Researcher: The target is cold shock protein CspA from Pseudomonadota. Its site exposes aromatic rings on a beta sheet, bordered by charges of both signs. How does a helical minibinder cover those rings while accommodating the polar groups around them?

The target sequence is: MRESGVVRAFDPLKGYGFIRREKGKDVFFFYSEISEEDRLLYVGDIVSFVVEIKPKGPSALDVRREGRLFI

The starting binder, of 89 residues, is: SREEHDEREARDMKKVLDRFKSLDDMKDSVKSFVIKARSGDEPVDEEEIKREISNMSAEELKQEIREVLGEYFSDLSVNLMLARVDKLN

This is the structural model for those sequences.
């Protein structure tokens, strides 16, 4: 059910981002879907999420940080 | 549930929108969103996108929000965006 990917873009002031997957389209998320303890996401973070398919593409629900490649 | 996700989204969107003080602020947010959404797959002409959105009337901006952001955000959040455009216009 859950997928994983790497944060490609995130603007904490505007609250939106995109996750790059190994296969498939980039996945949109809004920061409301990030768990409160993980709200400090950065480009390059490894995240897990549930994919919701919307008319124009996939969106992420319940985004959680699973790791950080440079730490 | 979906309703809980949409309500949380709208509460956080209101916080974002409350920081916008002019129609130009709203336009800048829409520019950034469109550029980031499109640039994941292919290069985009950022300056053309910025110019196009800068030249929009308030009604054109509302239509752009409905058509583009409406595919990503809930109806609750989109309605908040549209109301903010009206207030700032």
């Amino acid at each position: 059910m859950r997928e994983s990917g790497v944060v490609r873009a995130f603007d904490p002031l505007k609250g939106y981002g995109f996750i790059r997957r190994e296969k498939g389209k980039d996945v949109f998320f809004f920061y409301s879907e990030i768990s409160e303890e993980d709200r400090l996401l950065y480009v390059g973070d490894i995240v897990s999420f549930v994919v919701e398919i919307k008319p124009k593409g996939p969106s992420a629900l319940d985004v959680r940080r699973e790791g950080r490649l440079f730490i | 549930s979906r309703e809980e996700h949409d309500e949380r989204e709208a509460r956080d969107m209101k916080k974002v929108l409350d920081r916008f003080k002019s129609l130009d602020d709203m336009k800048d947010s829409v520019k950034s969103f469109v550029i980031k959404a499109r640039s994941g797959d292919e290069p985009v002409d950022e300056e053309e996108i910025k110019r196009e959105i800068s030249n929009m009337s308030a009604e054109e901006l509302k239509q752009e929000i409905r058509e583009v952001l409406g595919e990503y955000f809930s109806d609750l959040s989109v309605n908040l965006m549209l109301a903010r455009v009206d207030k700032l216009n």

Modeller: Every structure here is a computed model of the pair, and every outcome is a prediction drawn from it, not a measurement. Each step mutates the binder and is compared with the baseline, the best design so far.

Researcher: What does His5Arg+Val16Ile+Lys36Leu do?

Modeller: It is predicted to strengthen binding and becomes the baseline. Arg5 turns a hydrogen bond with target Glu33 into a salt bridge, and Ile16 rests against target Phe30 instead of Tyr31. Leu36 keeps lysine's contacts with target Ala9, Tyr16 and Phe18, a largely nonpolar patch that may prefer an uncharged neighbor. No single mutation can take the credit.

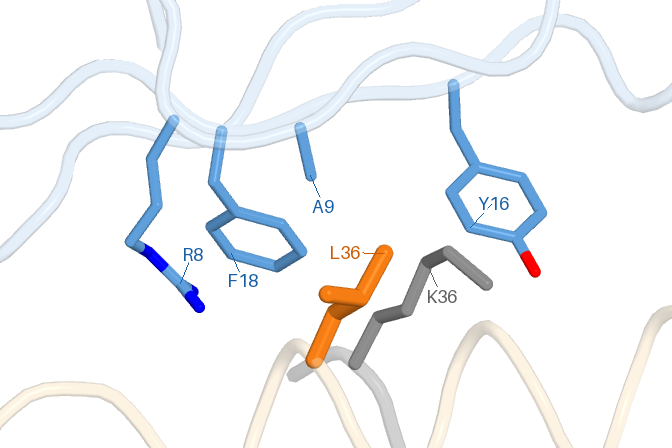
Lys36Leu beside target Arg8, Ala9, Tyr16 and Phe18, with the old side chain gray, the new one orange and target residues blue. Throughout, dashed lines are the polar contacts of just the one model drawn; a bond that most other predictions lack is treated as absent in the text.

Researcher: And Arg5Glu?

Modeller: It scores far below the baseline. Arg5 pairs with target Glu33 and leans on Leu61, whereas the mutant has no reliable placement. Repulsion between the glutamates is a plausible cause.

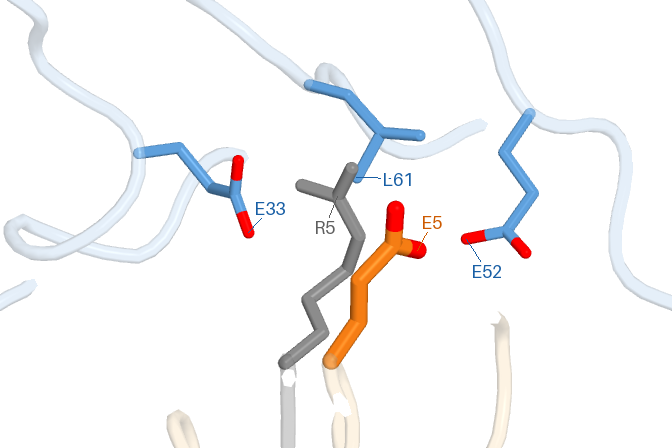
Arg5Glu near target Glu33, Glu52 and Leu61.

Researcher: What about Arg5Lys?

Modeller: That is expected to hurt, so Arg5 stays. Lysine still touches target Leu61 but loses the bridge to Glu33, which suggests that positive charge alone does not make a good fit.

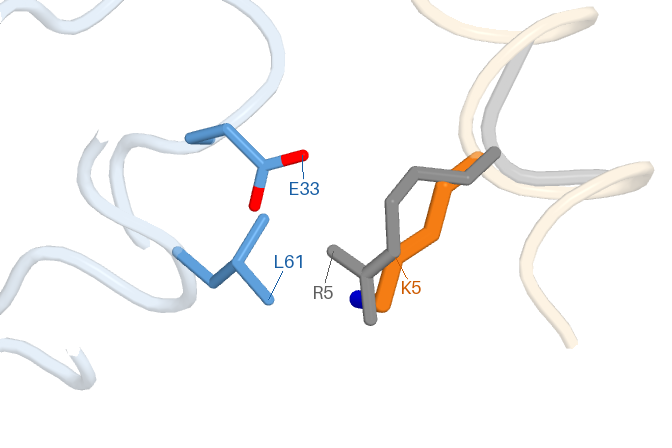
Arg5Lys beside target Glu33 and Leu61.

Researcher: How does Ala37Gly fare?

Modeller: It is predicted to be tolerated, without gain, and is not kept. Either residue only grazes target Phe18, so the methyl group seems to add little.

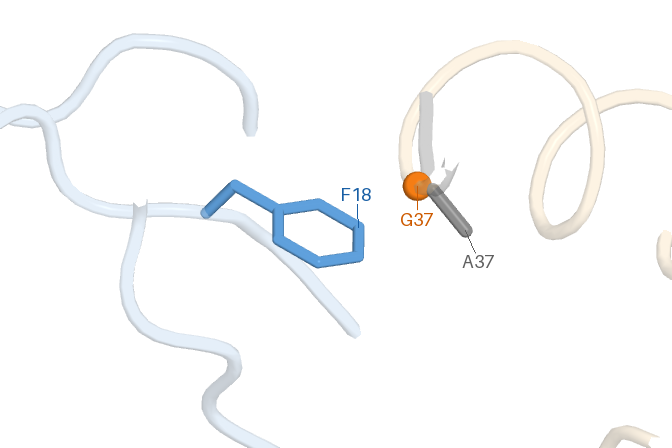
Ala37Gly next to target Phe18.

Researcher: And Gly40Ser?

Modeller: This design is more likely to bind, by the model, and becomes the baseline. Glycine merely brushes target Arg8, Arg20 and Asp26. Serine settles against Asp26 and hydrogen-bonds to its backbone, so a small hydroxyl side chain appears to suit this polar edge.

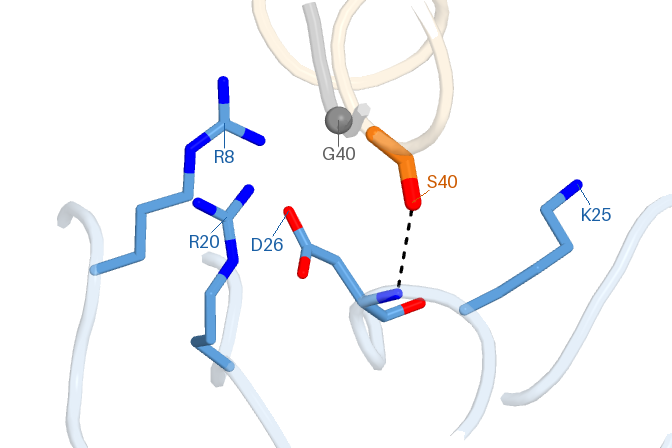
Gly40Ser among target Arg8, Arg20, Lys25 and Asp26.

Researcher: What happens with Glu71Asn?

Modeller: It scores about level, and Glu71 remains. Both side chains lie against target Lys56, a contact that apparently needs no negative charge.

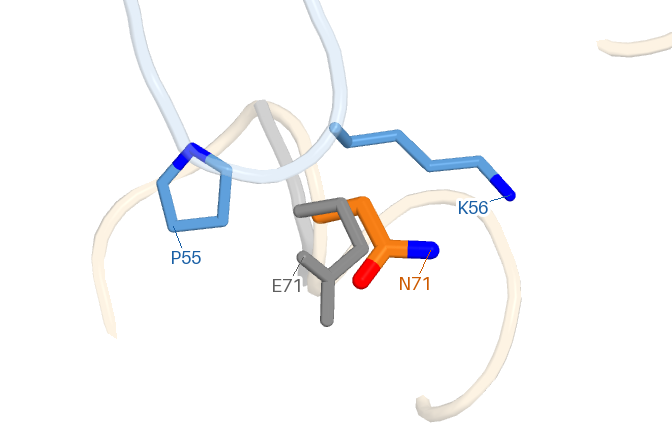
Glu71Asn beside target Pro55 and Lys56.

Researcher: What about Glu9Asp+Leu36Ile+Tyr72Phe?

Modeller: Together they are predicted to be very damaging. In the baseline, Glu9 touches target Phe30, Leu36 covers target Ala9 and Phe18, and Tyr72 meets target Phe28 and Lys56. The mutant cannot be placed with confidence, so although each swap looks conservative, the cause stays unresolved.

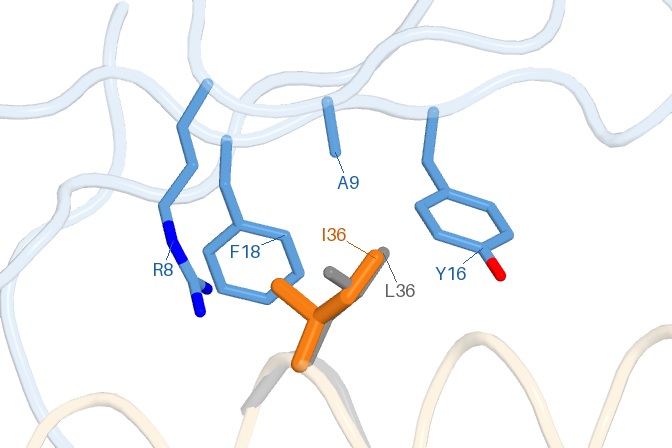
Leu36Ile near target Arg8, Ala9, Tyr16 and Phe18.

Researcher: And Ser29Trp?

Modeller: It is predicted to strengthen binding greatly and is carried forward. Tryptophan keeps serine's contacts, adds packing against target Tyr16 and hydrogen-bonds to the backbone of target Lys14. The indole offers both a broad face and an NH donor, which probably outweighs the hydrogen bonds lost from binder Arg8, Ser32 and Ser40.

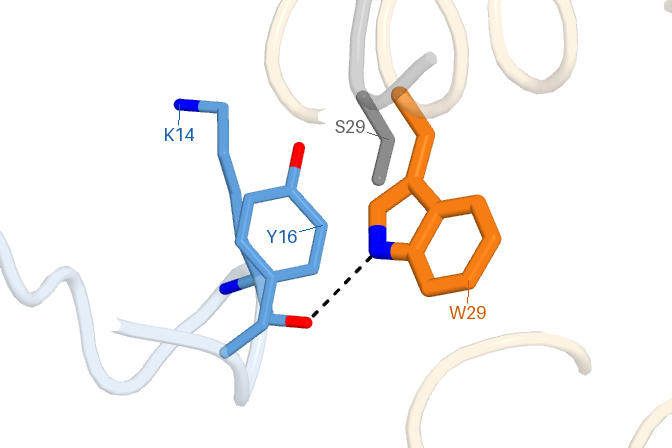
Ser29Trp beside target Lys14 and Tyr16.

Researcher: How does Glu9Phe+Ser32Glu+Ser40Asn compare?

Modeller: It scores far below the baseline. Phe9 extends from target Phe30 to target Ser32 and Glu33, Glu32 gains a salt bridge to target Lys14, and Asn40 reaches target Lys25. Binder Arg5 leaves target Leu61, but the changes are mostly added contacts and do not explain the drop.

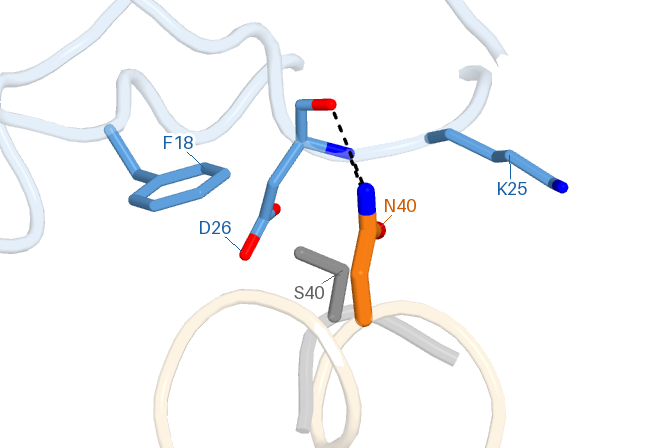
Ser40Asn near target Phe18, Lys25 and Asp26.

Researcher: What does Arg2Glu+Arg5Glu+Leu36Met give?

Modeller: A design much less likely to bind, by the model. The salt bridges to target Glu52 and Glu33 disappear, and Glu5 puts its negative charge near the latter. Met36 retains leucine's packing partners. Arg5Glu is already damaging alone in the predictions, making it the leading suspect.

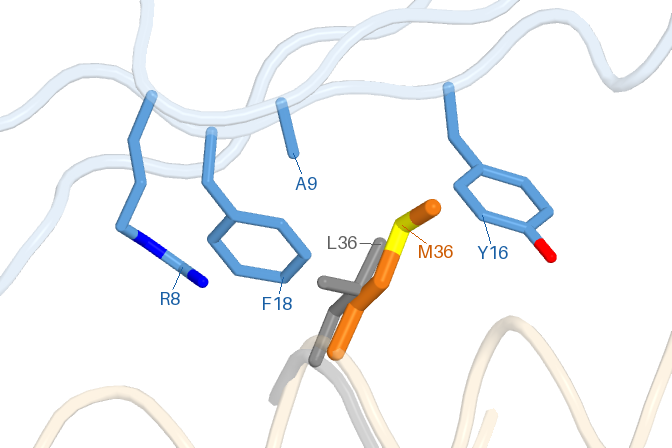
Leu36Met beside target Arg8, Ala9, Tyr16 and Phe18.

Researcher: And Arg2Gln+Glu59Asp+Glu71Asn?

Modeller: This step is predicted to be neutral, so the baseline stands. Gln2 gives up the salt bridge to target Glu52, binder position 59 has no lasting contact either way, and Asn71 still meets target Lys56. That bridge therefore looks dispensable.

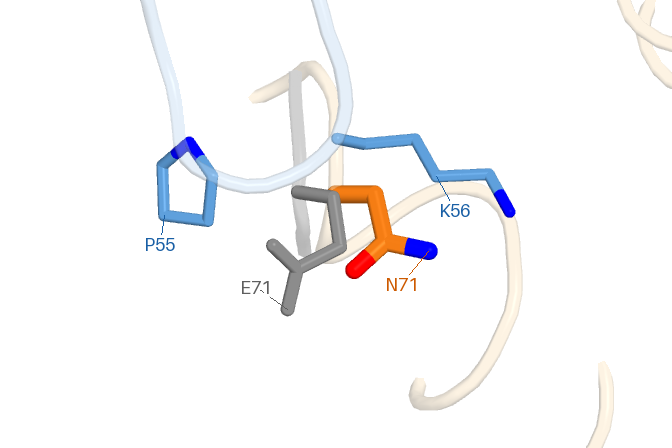
Glu71Asn with target Pro55 and Lys56.

Researcher: What about Arg19Ile?

Modeller: It scores much the same and is not adopted. The hydrogen bond to the backbone of target Leu13 goes, while binder Ser40 regains its bond to target Asp26. Either the lost bond matters little or the gain offsets it.

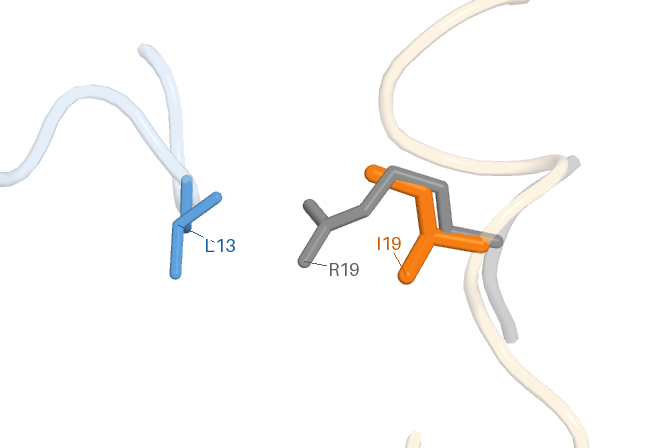
Arg19Ile near target Leu13.

Researcher: How does Arg5Ala+Leu36Ser+Ala37Ile fare?

Modeller: It is expected to hurt badly. Ala5 loses target Glu33 and Leu61, Ser36 keeps target Phe18 but drops Ala9 and Tyr16, and Ile37 still only skims Phe18. Binder Ile16, Trp29 and Phe33 also shed contacts. Poorer coverage of the nonpolar surface may be responsible, though no mutation is isolated.

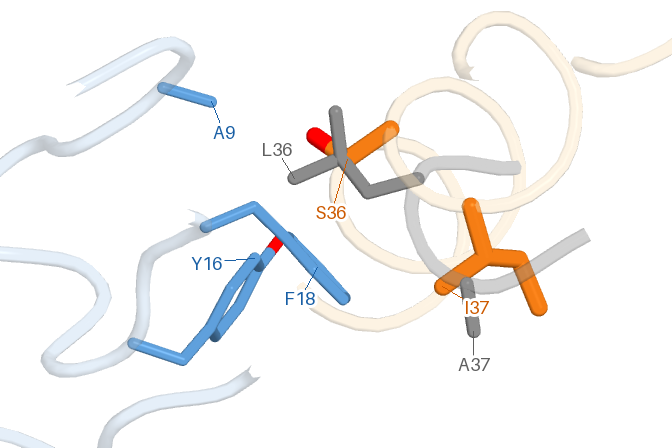
Leu36Ser+Ala37Ile beside target Ala9, Tyr16 and Phe18.

Researcher: And Phe33Val?

Modeller: It is predicted to weaken binding sharply. Phenylalanine spans target Tyr16, Phe18 and Phe28, whereas valine reaches only Tyr16, and binder Asp12, Ile16 and Trp29 lose contacts too. A short, branched side chain seems unable to replace a ring across this aromatic cluster.

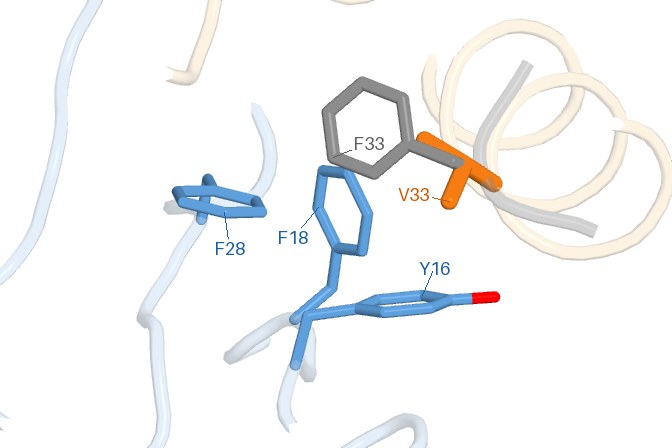
Phe33Val among target Tyr16, Phe18 and Phe28.

Researcher: What happens with Asp12Leu+Trp29Ser+Glu67Ser?

Modeller: It scores far below the baseline, with no trustworthy bound arrangement. Beforehand, Asp12 rests on target Phe30 and Tyr31, Trp29 engages target Lys14 and Tyr16, and Glu67 hardly reaches target Lys56. Undoing the favorable Ser29Trp probably contributes, but the other effects cannot be separated.

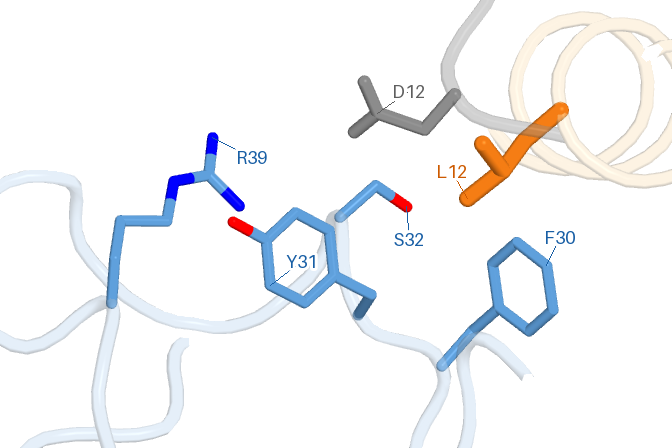
Asp12Leu near target Phe30, Tyr31, Ser32 and Arg39.

Researcher: And Glu71Asp?

Modeller: It is expected neither to help nor to hurt, so Glu71 stays. Aspartate keeps the contact with target Lys56 and adds a salt bridge. Such pairing may yield little because both charges give up interactions with water.

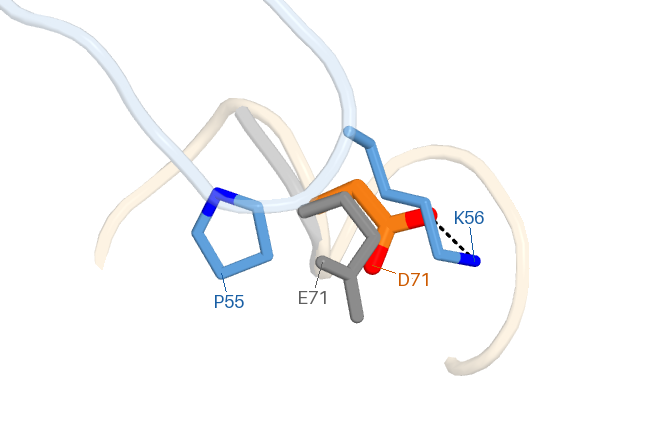
Glu71Asp beside target Pro55 and Lys56.

Researcher: What does Arg19Gln do?

Modeller: It is predicted to be tolerated, leaving the baseline unchanged. Glutamine loses the hydrogen bond and only brushes target Leu13. Along with the isoleucine result, this suggests the bond is optional.

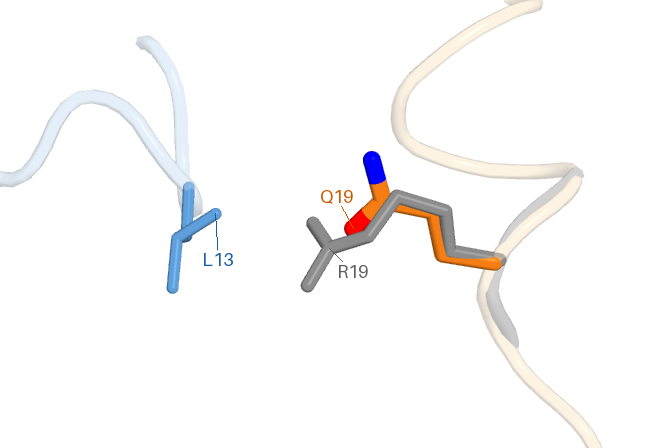
Arg19Gln near target Leu13.

Researcher: And Arg5Met?

Modeller: It is about as likely to bind, by the model, and is not kept. Methionine makes only glancing contact with target Glu33 and Leu61, but binder Arg8 now bridges to Glu33 and hydrogen-bonds to the backbone of target Ser32. That possible compensation, absent with lysine, may explain why the uncharged replacement fares better.

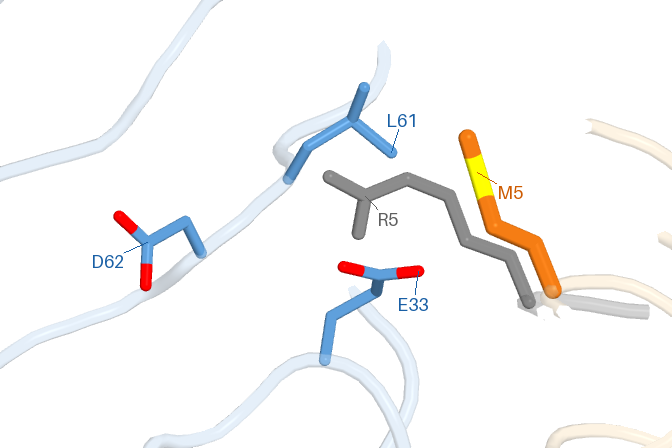
Arg5Met near target Glu33, Leu61 and Asp62.

Researcher: Which design comes out best overall?

Modeller: The one carrying His5Arg+Val16Ile+Ser29Trp+Lys36Leu+Gly40Ser. It scores far above the start, and its interface is predicted with confidence.

Its sequence is: SREERDEREARDMKKILDRFKSLDDMKDWVKSFVILARSSDEPVDEEEIKREISNMSAEELKQEIREVLGEYFSDLSVNLMLARVDKLN

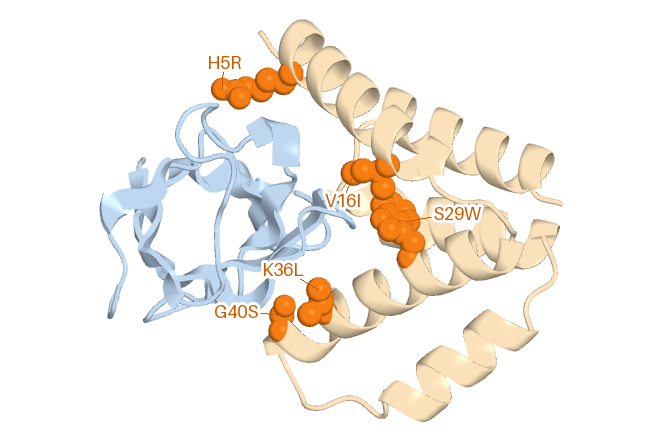
The final complex, with the target pale blue, the binder pale orange and side chains that differ from the start as orange spheres.

Researcher: So what does this target want from a binder?

Modeller: The predictions favor large aromatic side chains on the binder's second helix: Trp29 against target Lys14 and Tyr16, and Phe33 across target Tyr16, Phe18 and Phe28. Nonpolar Leu36 and Ile16 extend the binder's coverage, though their individual worth is unresolved. Binder Met13, Tyr72 and Phe73 also cover the patch formed by target Phe28 and Phe30, but none is varied alone.

At the edges, the predictions favor a small polar serine at binder position 40 and an arginine within reach of target Glu33. Binder positions 2, 19 and 71 look more permissive. The changes to avoid are shrinking binder residue 29 or 33 and placing glutamate, or to a lesser degree lysine, at position 5. An extra salt bridge at the rim does not by itself promise stronger predicted binding.